The starting design is a 93-residue minibinder that lays its second and third helices against a largely helical surface of its target, an FAD/NAD(P)-binding domain-containing protein from Actinomycetes. All structures and binding outcomes here are computed predictions, with no measurements behind them.

Target sequence: MSEMRSMGGLEVFVLGGGNSAGQAAAHLASGGAHVSVLVRGPSLATTMSDYLIREIDASPNVTVRFGTEVVDAGSGGQLEHLVLRDRTDGTTTVVPADALFIFIGARPHTDWLAGALALDKNGFVLTGHDLIQADPACWPLERAPAWLETSMPNVFAAGDIRSGSVKRVAAAVGEGATAATFVREHLAQHNL

Starting design: DREFRRYLRRFRREIERKLREYREAFREARRGNVSRSDFEFYKELLEDYIALVKWFKEAVRRGDRRIILQIIASINYVMFNANSLLRYLERQQ

Co-folded model of the target and the binder:
């Protein structure tokens, strides 16, 4: 395994409030990224272990945004911004984003995916080699997509939302762990 | 090749040793004064570990080097999280 690489200066978003999202956020922050965890609900206490909540609270590089959802993502060839909605008043804001990690289920509140990302015939997010096999024209860059990378470069998906995901609990968490590792190495390599 | 297969045998012995340790720690955590959410998180990590060890053995049997390496990375990540959680839980006792 190569040395850990710095992700300093990157603005990274993690969508989800469960244990997989917490693990990914802590991992990305340890590499120096500024991580925003986007949680639809009002707290983490019902969805994330106390241990992970404490790890996140102790991390100066992690900000948790409650009552927040993603309603769109924009690119000029790779992820450039997210459109976030505040669930309390319905307002939207556009924020610059270097990467997005999606750790939520396919339903509900994921309709924006169909307009932004390539999906399989069952509505699950295509990533990596499966994306290329389904439609090579979906991938806009000369480099190959990373294993969990979606049709929008620097947007990653793991777990139940991903096409080809094994549905057992172990596979979903393992995919999240793999995504965080590969993405950290990927972003550091490409200075994103 | 021969060095890769030697590495896999050493790795298998290590992850099976850690599995026994994690099962023992699970029994102790169930009896201990561990918060429900932390116990459930440890349970998830142990279940993931068990499944990944099973898949590692199957991938080795099939000889799929790419899949083997992906599973090894996932196992190491789960071990890191499990060890970190267990150190935290020990301090709370």
């Amino acid at each position: 395994m190569s040395e850990m690489r710095s992700m300093g200066g990157l603005e990274v978003f993690v969508l989800g409030g469960g244990n997989s999202a917490g693990q990914a956020a802590a991992h990305l922050a340890s590499g120096g990224a500024h991580v925003s965890v986007l949680v639809r609900g009002p707290s983490l206490a019902t969805t994330m272990s106390d241990y992970l909540i404490r790890e996140i609270d102790a991390s100066p590089n992690v900000t948790v945004r409650f009552g927040t959802e993603v309603v769109d993502a924009g690119s000029g060839g790779q992820l450039e911004h997210l459109v976030l909605r505040d669930r309390t008043d319905g307002t939207t804001t556009v924020v610059p984003a270097d990467a997005l990690f999606i750790f939520i289920g396919a339903r509900p509140h994921t309709d924006w995916l169909a307009g932004a990302l390539a999906l399989d015939k069952n509505g699950f997010v295509l990533t990596g080699h499966d994306l290329i096999q389904a439609d090579p024209a979906c991938w806009p860059l000369e480099r190959a997509p990373a294993w969990l990378e979606t049709s929008m470069p620097n947007v990653f998906a793991a777990g139940d939302i991903r096409s080809g995901s094994v549905k057992r609990v172990a596979a979903a968490v393992g995919e999240g762990a793999t995504a965080a590792t590969f993405v950290r190495e990927h972003l550091a390599q490409h200075n994103l | 090749d021969r060095e890769f297969r030697r590495y896999l045998r050493r790795f298998r012995r290590e992850i099976e040793r850690k599995l026994r340790e994690y099962r023992e720690a699970f029994r102790e955590a169930r009896r201990g004064n561990v918060s429900r959410s932390d116990f459930e998180f440890y349970k998830e990590l142990l279940e993931d570990y068990i499944a990944l060890v099973k898949w590692f053995k199957e991938a080795v049997r099939r000889g799929d080097r790419r899949i083997i390496l992906q599973i090894i990375a996932s196992i190491n990540y789960v071990m890191f999280n499990a060890n970190s959680l267990l150190r935290y839980l020990e301090r709370q006792q």

On binder helix 2, Ser37 and Asp38 hydrogen-bond to target Asp50, while Phe41 rests among target Asn19, Gln23, Ser49, Tyr51 and Leu52. On helix 3, Gln70 meets target Trp147, Tyr77 lies against target His27, and Leu85 and Tyr88 contact target Tyr51. Mutations are always made in the binder, each time on the best version so far, called the working design.

## Trial 1

Problem: Trp55 contacts target Val166 and Ala171, Gln70 meets target Trp147, and Tyr88 touches target Tyr51 and hydrogen-bonds to target Arg54. What follows from isoleucine in place of Trp55, leucine in place of Gln70 and glutamine in place of Tyr88?

Solution: The variant is a far poorer predicted binder, with no reliable placement on the target. Losing two large aromatic surfaces may be responsible, though the mutations cannot be judged separately.

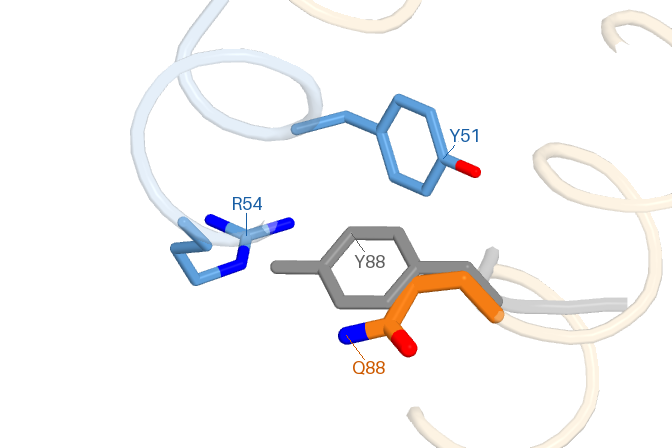
Glutamine (orange) in place of Tyr88 (gray), with target Tyr51 and Arg54 (blue). Here and below, any dashes link polar atoms that lie close in one sampled model; some don't hold up in repeat predictions, and the text doesn't count them.

## Trial 2

Problem: Phe41 sits in the patch around target Tyr51, Phe80 has no steady partner, and Asn81 grazes target Gln23. How does the design fare with leucine in place of Phe41, tryptophan in place of Phe80 and histidine in place of Asn81?

Solution: It is predicted to bind more tightly and becomes the working design. The binder shifts, and Leu41 keeps the old contacts except target Gln23. Trp80 reaches target His27 and Ser30, while His81 lies against target Gln23 and hydrogen-bonds to its backbone. Tyr77 gains a bond to the backbone of target Ala24. Firmer anchoring of helix 3 plausibly explains the shared gain.

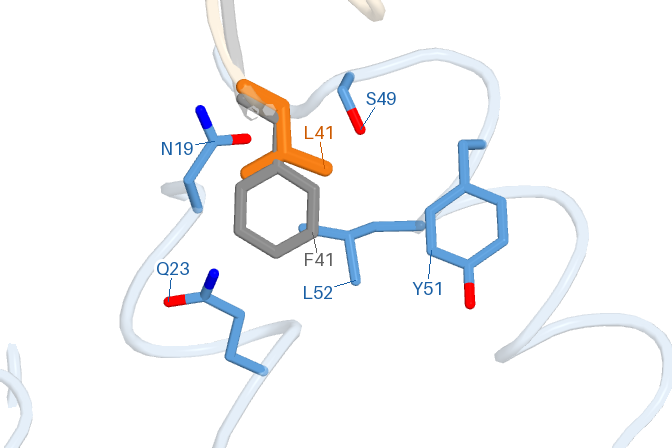
Leucine in place of Phe41, with target Asn19, Gln23, Ser49, Tyr51 and Leu52.

## Trial 3

Problem: Asp38 hydrogen-bonds to the backbone of target Asp50 and Tyr51, Asp48 brushes target Val169, and Trp80 covers target His27 and Ser30. What about tryptophan in place of Asp38, tyrosine in place of Asp48 and glutamine in place of Trp80?

Solution: This is far inferior by the score, and no dependable complex emerges. The hydrogen bonds of Asp38 and the packing of Trp80 may outweigh any relief of charge repulsion near target Asp50.

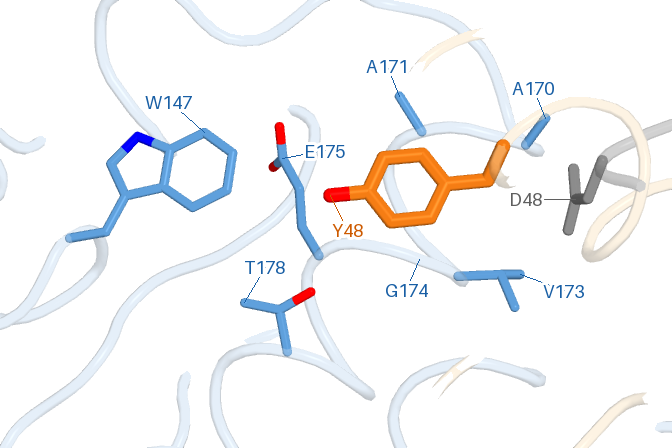
Tyrosine in place of Asp48, with target residues including Ala170 and Val173.

## Trial 4

Problem: Leu45 grazes target Gln23, Gln70 meets target Trp147, and Tyr77 engages target His27 and the Ala24 backbone. What comes of phenylalanine in place of Leu45, tyrosine in place of Gln70 and isoleucine in place of Tyr77?

Solution: The design is predicted to bind far more weakly, and its position is uncertain. Isoleucine lacks tyrosine's ring and hydroxyl, although crowding by the two new aromatics could also contribute.

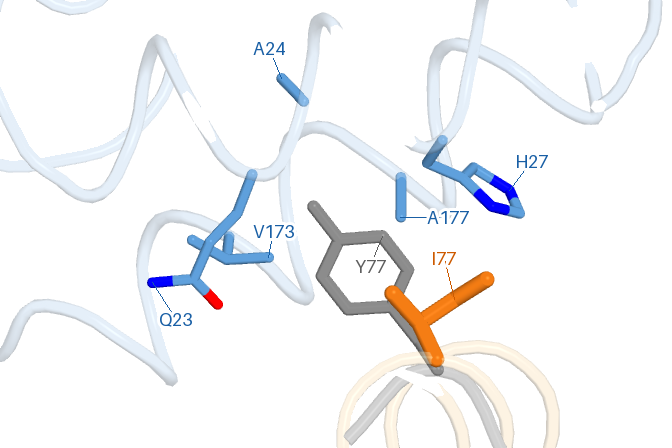
Isoleucine in place of Tyr77, with target Gln23, Ala24 and His27.

## Trial 5

Problem: Asp48 only skims target Val169, and Leu85 rests on target Tyr51. What happens with phenylalanine in place of Asp48 and isoleucine in place of Leu85?

Solution: Predicted binding is about unchanged, so the working design stays. Phe48 contacts target Arg168 and Ala172, and Ile85 keeps target Tyr51, but Glu44 loses its hydrogen bond to target Asn19. Both mutated sites seem to tolerate these hydrophobic replacements.

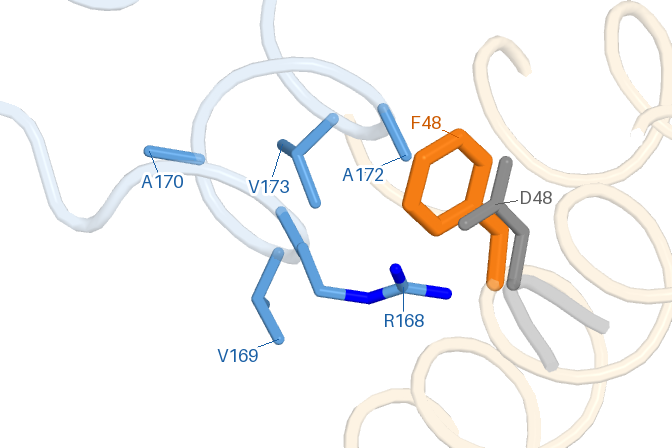
Phenylalanine in place of Asp48, with target Arg168, Val169 and Ala172.

## Trial 6

Problem: Leu41 contacts target Asn19, Ser49, Tyr51 and Leu52, while Ser84 brushes target Tyr51. What is the effect of isoleucine in place of Leu41 and leucine in place of Ser84?

Solution: A far poorer predicted binder results. Leu84 reaches target Tyr51 and Glu55, but Ile41 retains only target Tyr51, and Ser37 loses its hold on target Ser49 and Asp50. Isoleucine branches nearer the backbone and may fit this patch less well.

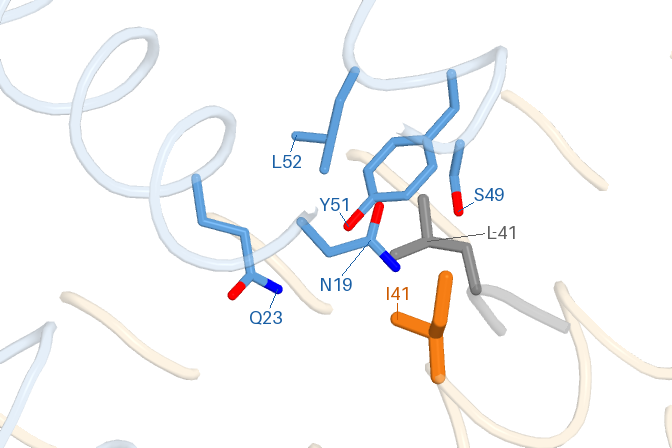
Isoleucine in place of Leu41, with target Asn19, Ser49, Tyr51 and Leu52.

## Trial 7

Problem: Gln70 lies against target Trp147, and His81 hydrogen-bonds to the backbone of target Gln23. How do asparagine in place of Gln70 and serine in place of His81 compare?

Solution: The pair is inferior by the score. Asn70 still meets target Trp147, but Ser81 has no lasting contact and Trp80 loses target Ser30. Serine is probably too short to stand in for histidine.

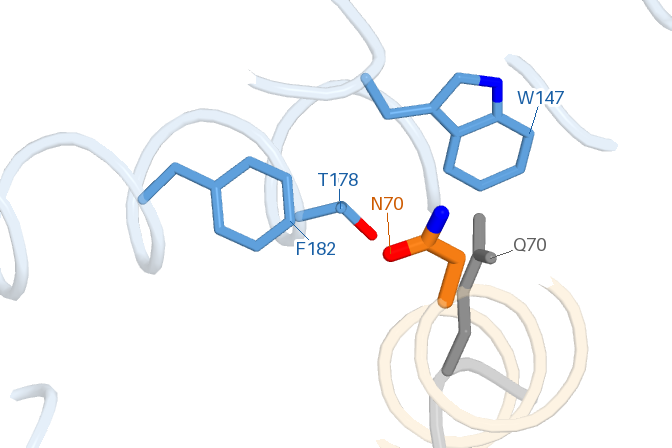
Asparagine in place of Gln70, with target Trp147, Thr178 and Phe182.

## Trial 8

Problem: Leu41 occupies the target Tyr51 patch, Asp48 skims target Val169, and Trp80 covers target His27 and Ser30. What follows from isoleucine in place of Leu41, serine in place of Asp48 and proline in place of Trp80?

Solution: The variant is predicted to bind much more weakly and cannot be placed with confidence. Proline removes a broad ring and may distort helix 3, perhaps compounding a poor fit of Ile41.

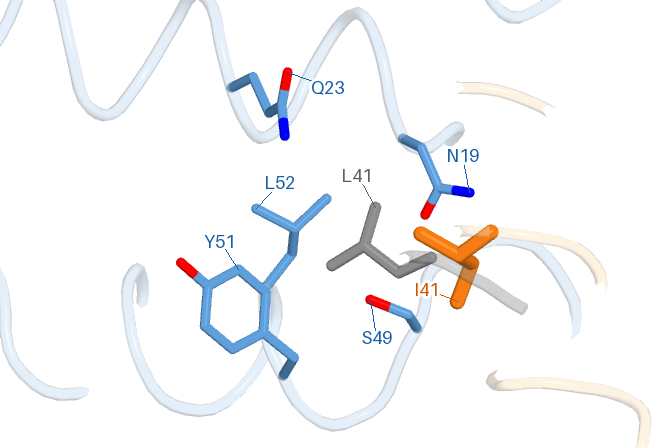
Isoleucine in place of Leu41, with target Asn19, Gln23 and Tyr51.

## Trial 9

Problem: Binder Ala51 has no steady contact, whereas His81 both touches and hydrogen-bonds to target Gln23. What happens with asparagine in place of Ala51 and leucine in place of His81?

Solution: By the score, the result is far inferior. Asn51 grazes target Ala170, and Leu81 touches target Gln23 without the hydrogen bond. The binder shifts, and Trp80 leaves target His27 and Ser30, suggesting that histidine helps position its neighbor.

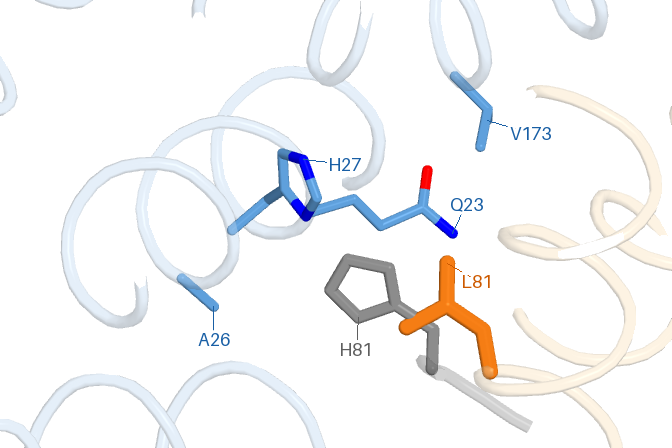
Leucine in place of His81, with target Gln23, Ala26 and His27.

## Trial 10

Problem: Ser35, in a loop, brushes target Asp50, and Tyr77 engages target His27 and the Ala24 backbone. What about glycine in place of Ser35 and tryptophan in place of Tyr77?

Solution: This is a poorer predicted binder. Trp77 spreads over target Gln23, Ala24, His27, Ala177 and Ala180 but lacks the backbone hydrogen bond, which wider packing may not replace. Gly35 has no steady contact and could also loosen the loop.

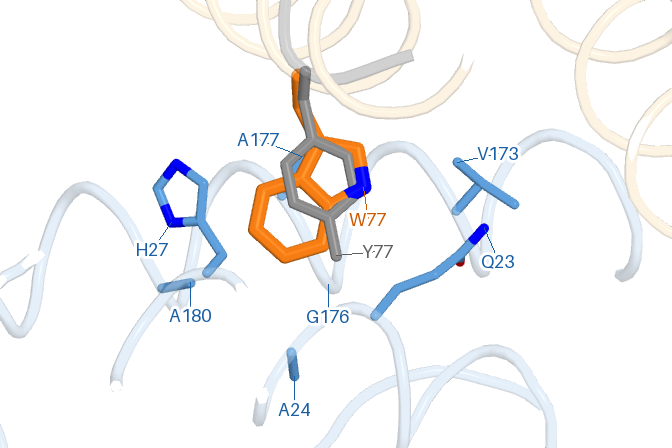
Tryptophan in place of Tyr77, with target Ala24, His27, Ala177 and Ala180.

## Trial 11

Problem: Glu44 hydrogen-bonds to target Asn19, Arg66 has no regular partner, and Tyr77 holds target Ala24 and His27. What comes of glutamine in place of Glu44, tyrosine in place of Arg66 and tryptophan in place of Tyr77?

Solution: The design is predicted to bind more weakly. Gln44 only skims target Asn19, Ser20 and Arg168, and Tyr66 grazes target Trp147. Trp77 again packs broadly without tyrosine's hydrogen bond, a plausible common cause with the previous trial.

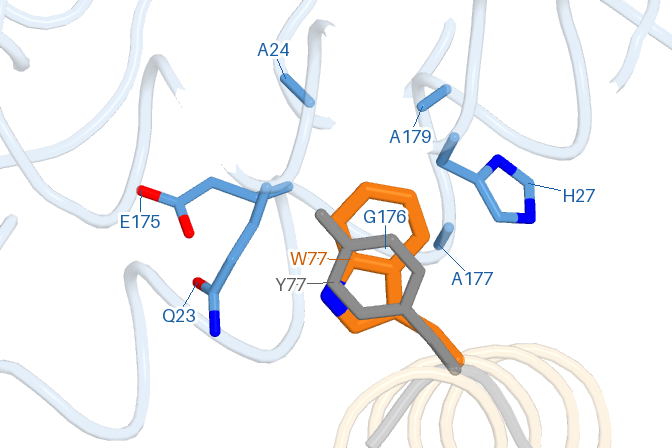
Tryptophan in place of Tyr77, with target Ala24, His27, Gly176 and Ala179.

## Trial 12

Problem: Leu41 sits in the target Tyr51 patch, Arg66 lacks a steady contact, and His81 bonds to target Gln23. How do isoleucine in place of Leu41, leucine in place of Arg66 and phenylalanine in place of His81 fare?

Solution: They give a much poorer predicted binder with no trustworthy bound arrangement. Altered branching at position 41 and a ring unable to make histidine's hydrogen bond are the likely liabilities.

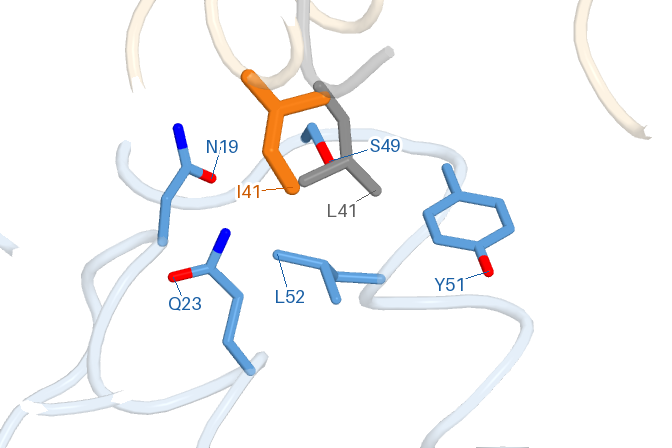
Isoleucine in place of Leu41, with target Ser49, Tyr51 and Leu52.

## Trial 13

Problem: Ser37 touches target Ser49 and hydrogen-bonds to the side chain and backbone of target Asp50, while Tyr77 holds target Ala24 and His27. What follows from aspartate in place of Ser37 and leucine in place of Tyr77?

Solution: The variant is far inferior by the score. Asp37 keeps only target Ser49, and Leu77 contacts target His27 and Ala177 without hydrogen bonding. The binder shifts, and Asp38 loses its bond to target Asp50 and its packing against target Tyr51. Repulsion between Asp37 and target Asp50 may contribute.

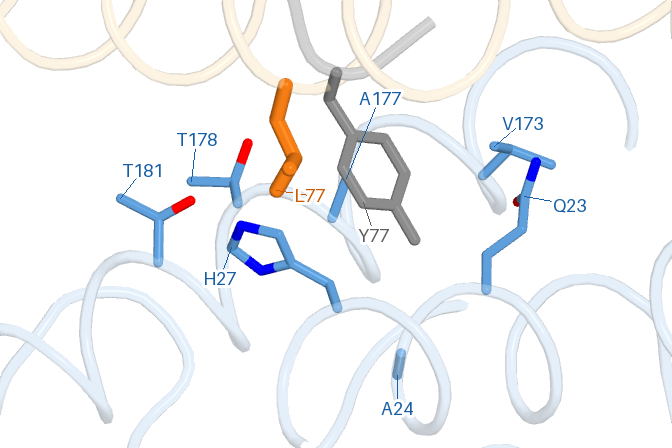
Leucine in place of Tyr77, with target Ala24, His27 and Ala177.

## Trial 14

Problem: Glu44 hydrogen-bonds to target Asn19, and Arg66 makes no lasting contact. What is the effect of aspartate in place of Glu44 and glutamate in place of Arg66?

Solution: The designs are about level by the score, and neither mutation is kept. The shorter Asp44 loses the bond and brushes target Arg168, while Glu66 finds no partner. The bond appears dispensable, or is offset as Asp48 gains target Val173 and Tyr77 bonds to the backbone of target Gln23.

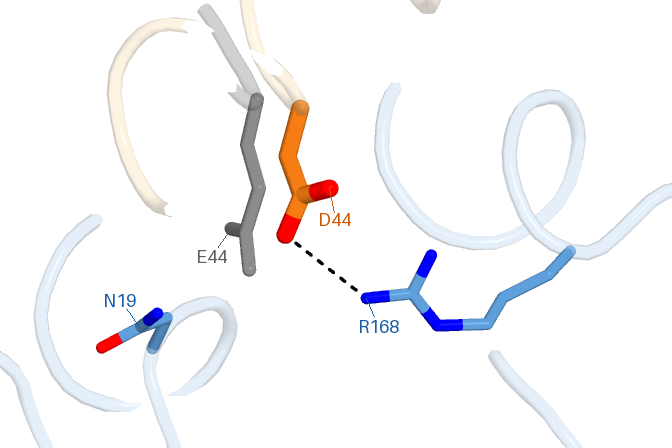
Aspartate in place of Glu44, with target Asn19 and Arg168.

## Trial 15

Problem: Binder Leu52 has no steady target contact, and Leu85 rests on target Tyr51. What happens with isoleucine in place of Leu52 and glutamate in place of Leu85?

Solution: The design is predicted to bind far more weakly, with no convincing placement. A charge against the ring of target Tyr51 is probably costly, though Ile52 might also disturb the binder's own packing.

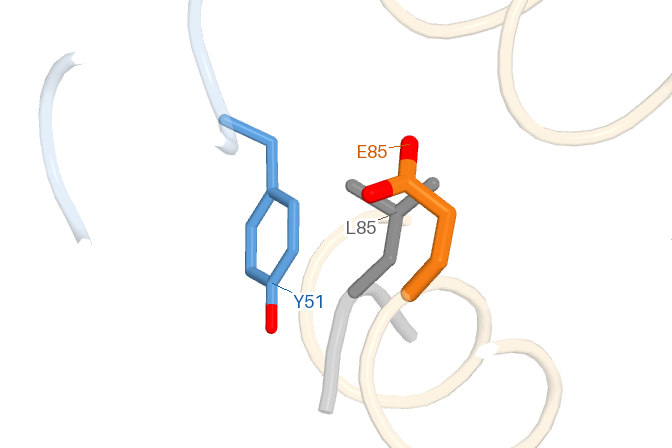
Glutamate in place of Leu85, with target Tyr51.

## Trial 16

Problem: Asp48 skims target Val169, and Ser84 brushes target Tyr51. What comes of glutamate in place of Asp48 and asparagine in place of Ser84?

Solution: This is a better predicted binder and becomes the working design. Glu48 rests against target Ala172, Asn84 still only grazes target Tyr51, and Trp55 gains target Trp147. Glutamate's reach may help, but Phe48 also reached target Ala172 without a net gain, so that contact alone does not explain the result.

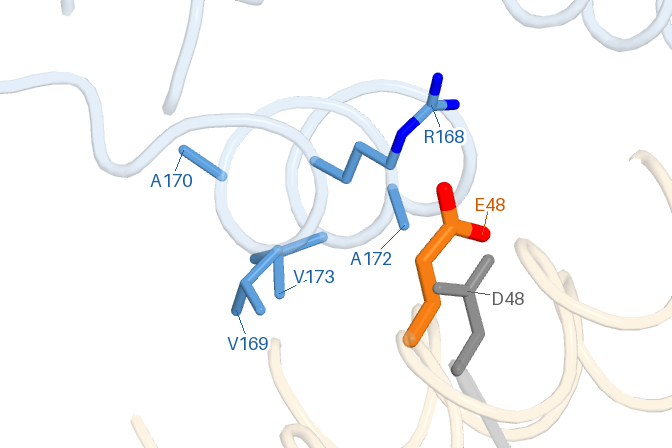
Glutamate in place of Asp48, with target Val169, Ala172 and Val173.

## What this target wants

The best design carries Leu41, Trp80 and His81 from trial 2, with Glu48 and Asn84 from trial 16. It is predicted to bind far more tightly than the start, and its modelled interface is confident.

Final design: DREFRRYLRRFRREIERKLREYREAFREARRGNVSRSDFELYKELLEEYIALVKWFKEAVRRGDRRIILQIIASINYVMWHANNLLRYLERQQ

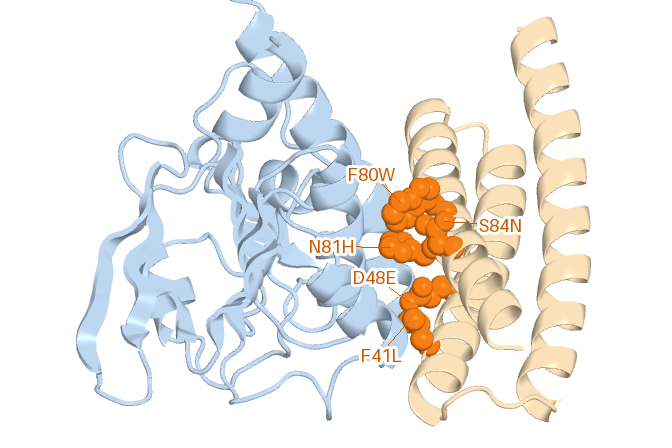
The final complex, with the target pale blue, the binder pale orange and side chains that differ from the start as orange spheres.

Around target Asp50 and Tyr51, the predictions favor small hydrogen-bonding side chains at binder positions 37 and 38, leucine at 41, an aliphatic residue at 85, and tyrosine at 88 reaching target Arg54. Along target Gln23 to Ser30, they favor rings: Tyr77 and His81 to bond to the backbone, and Trp80 for broad packing. Binder Glu48, Ala51, Trp55, Gln70 and Ser74 complete the interface around target Trp147 and Val169 to Val173, while binder positions 44 and 66 appear more forgiving.

The predictions disfavor designs with isoleucine at 41, proline at 80, an acid at 37 or 85, or any tested replacement of Tyr77 or His81. Because the mutations always came in groups, each of these single-position preferences remains an inference.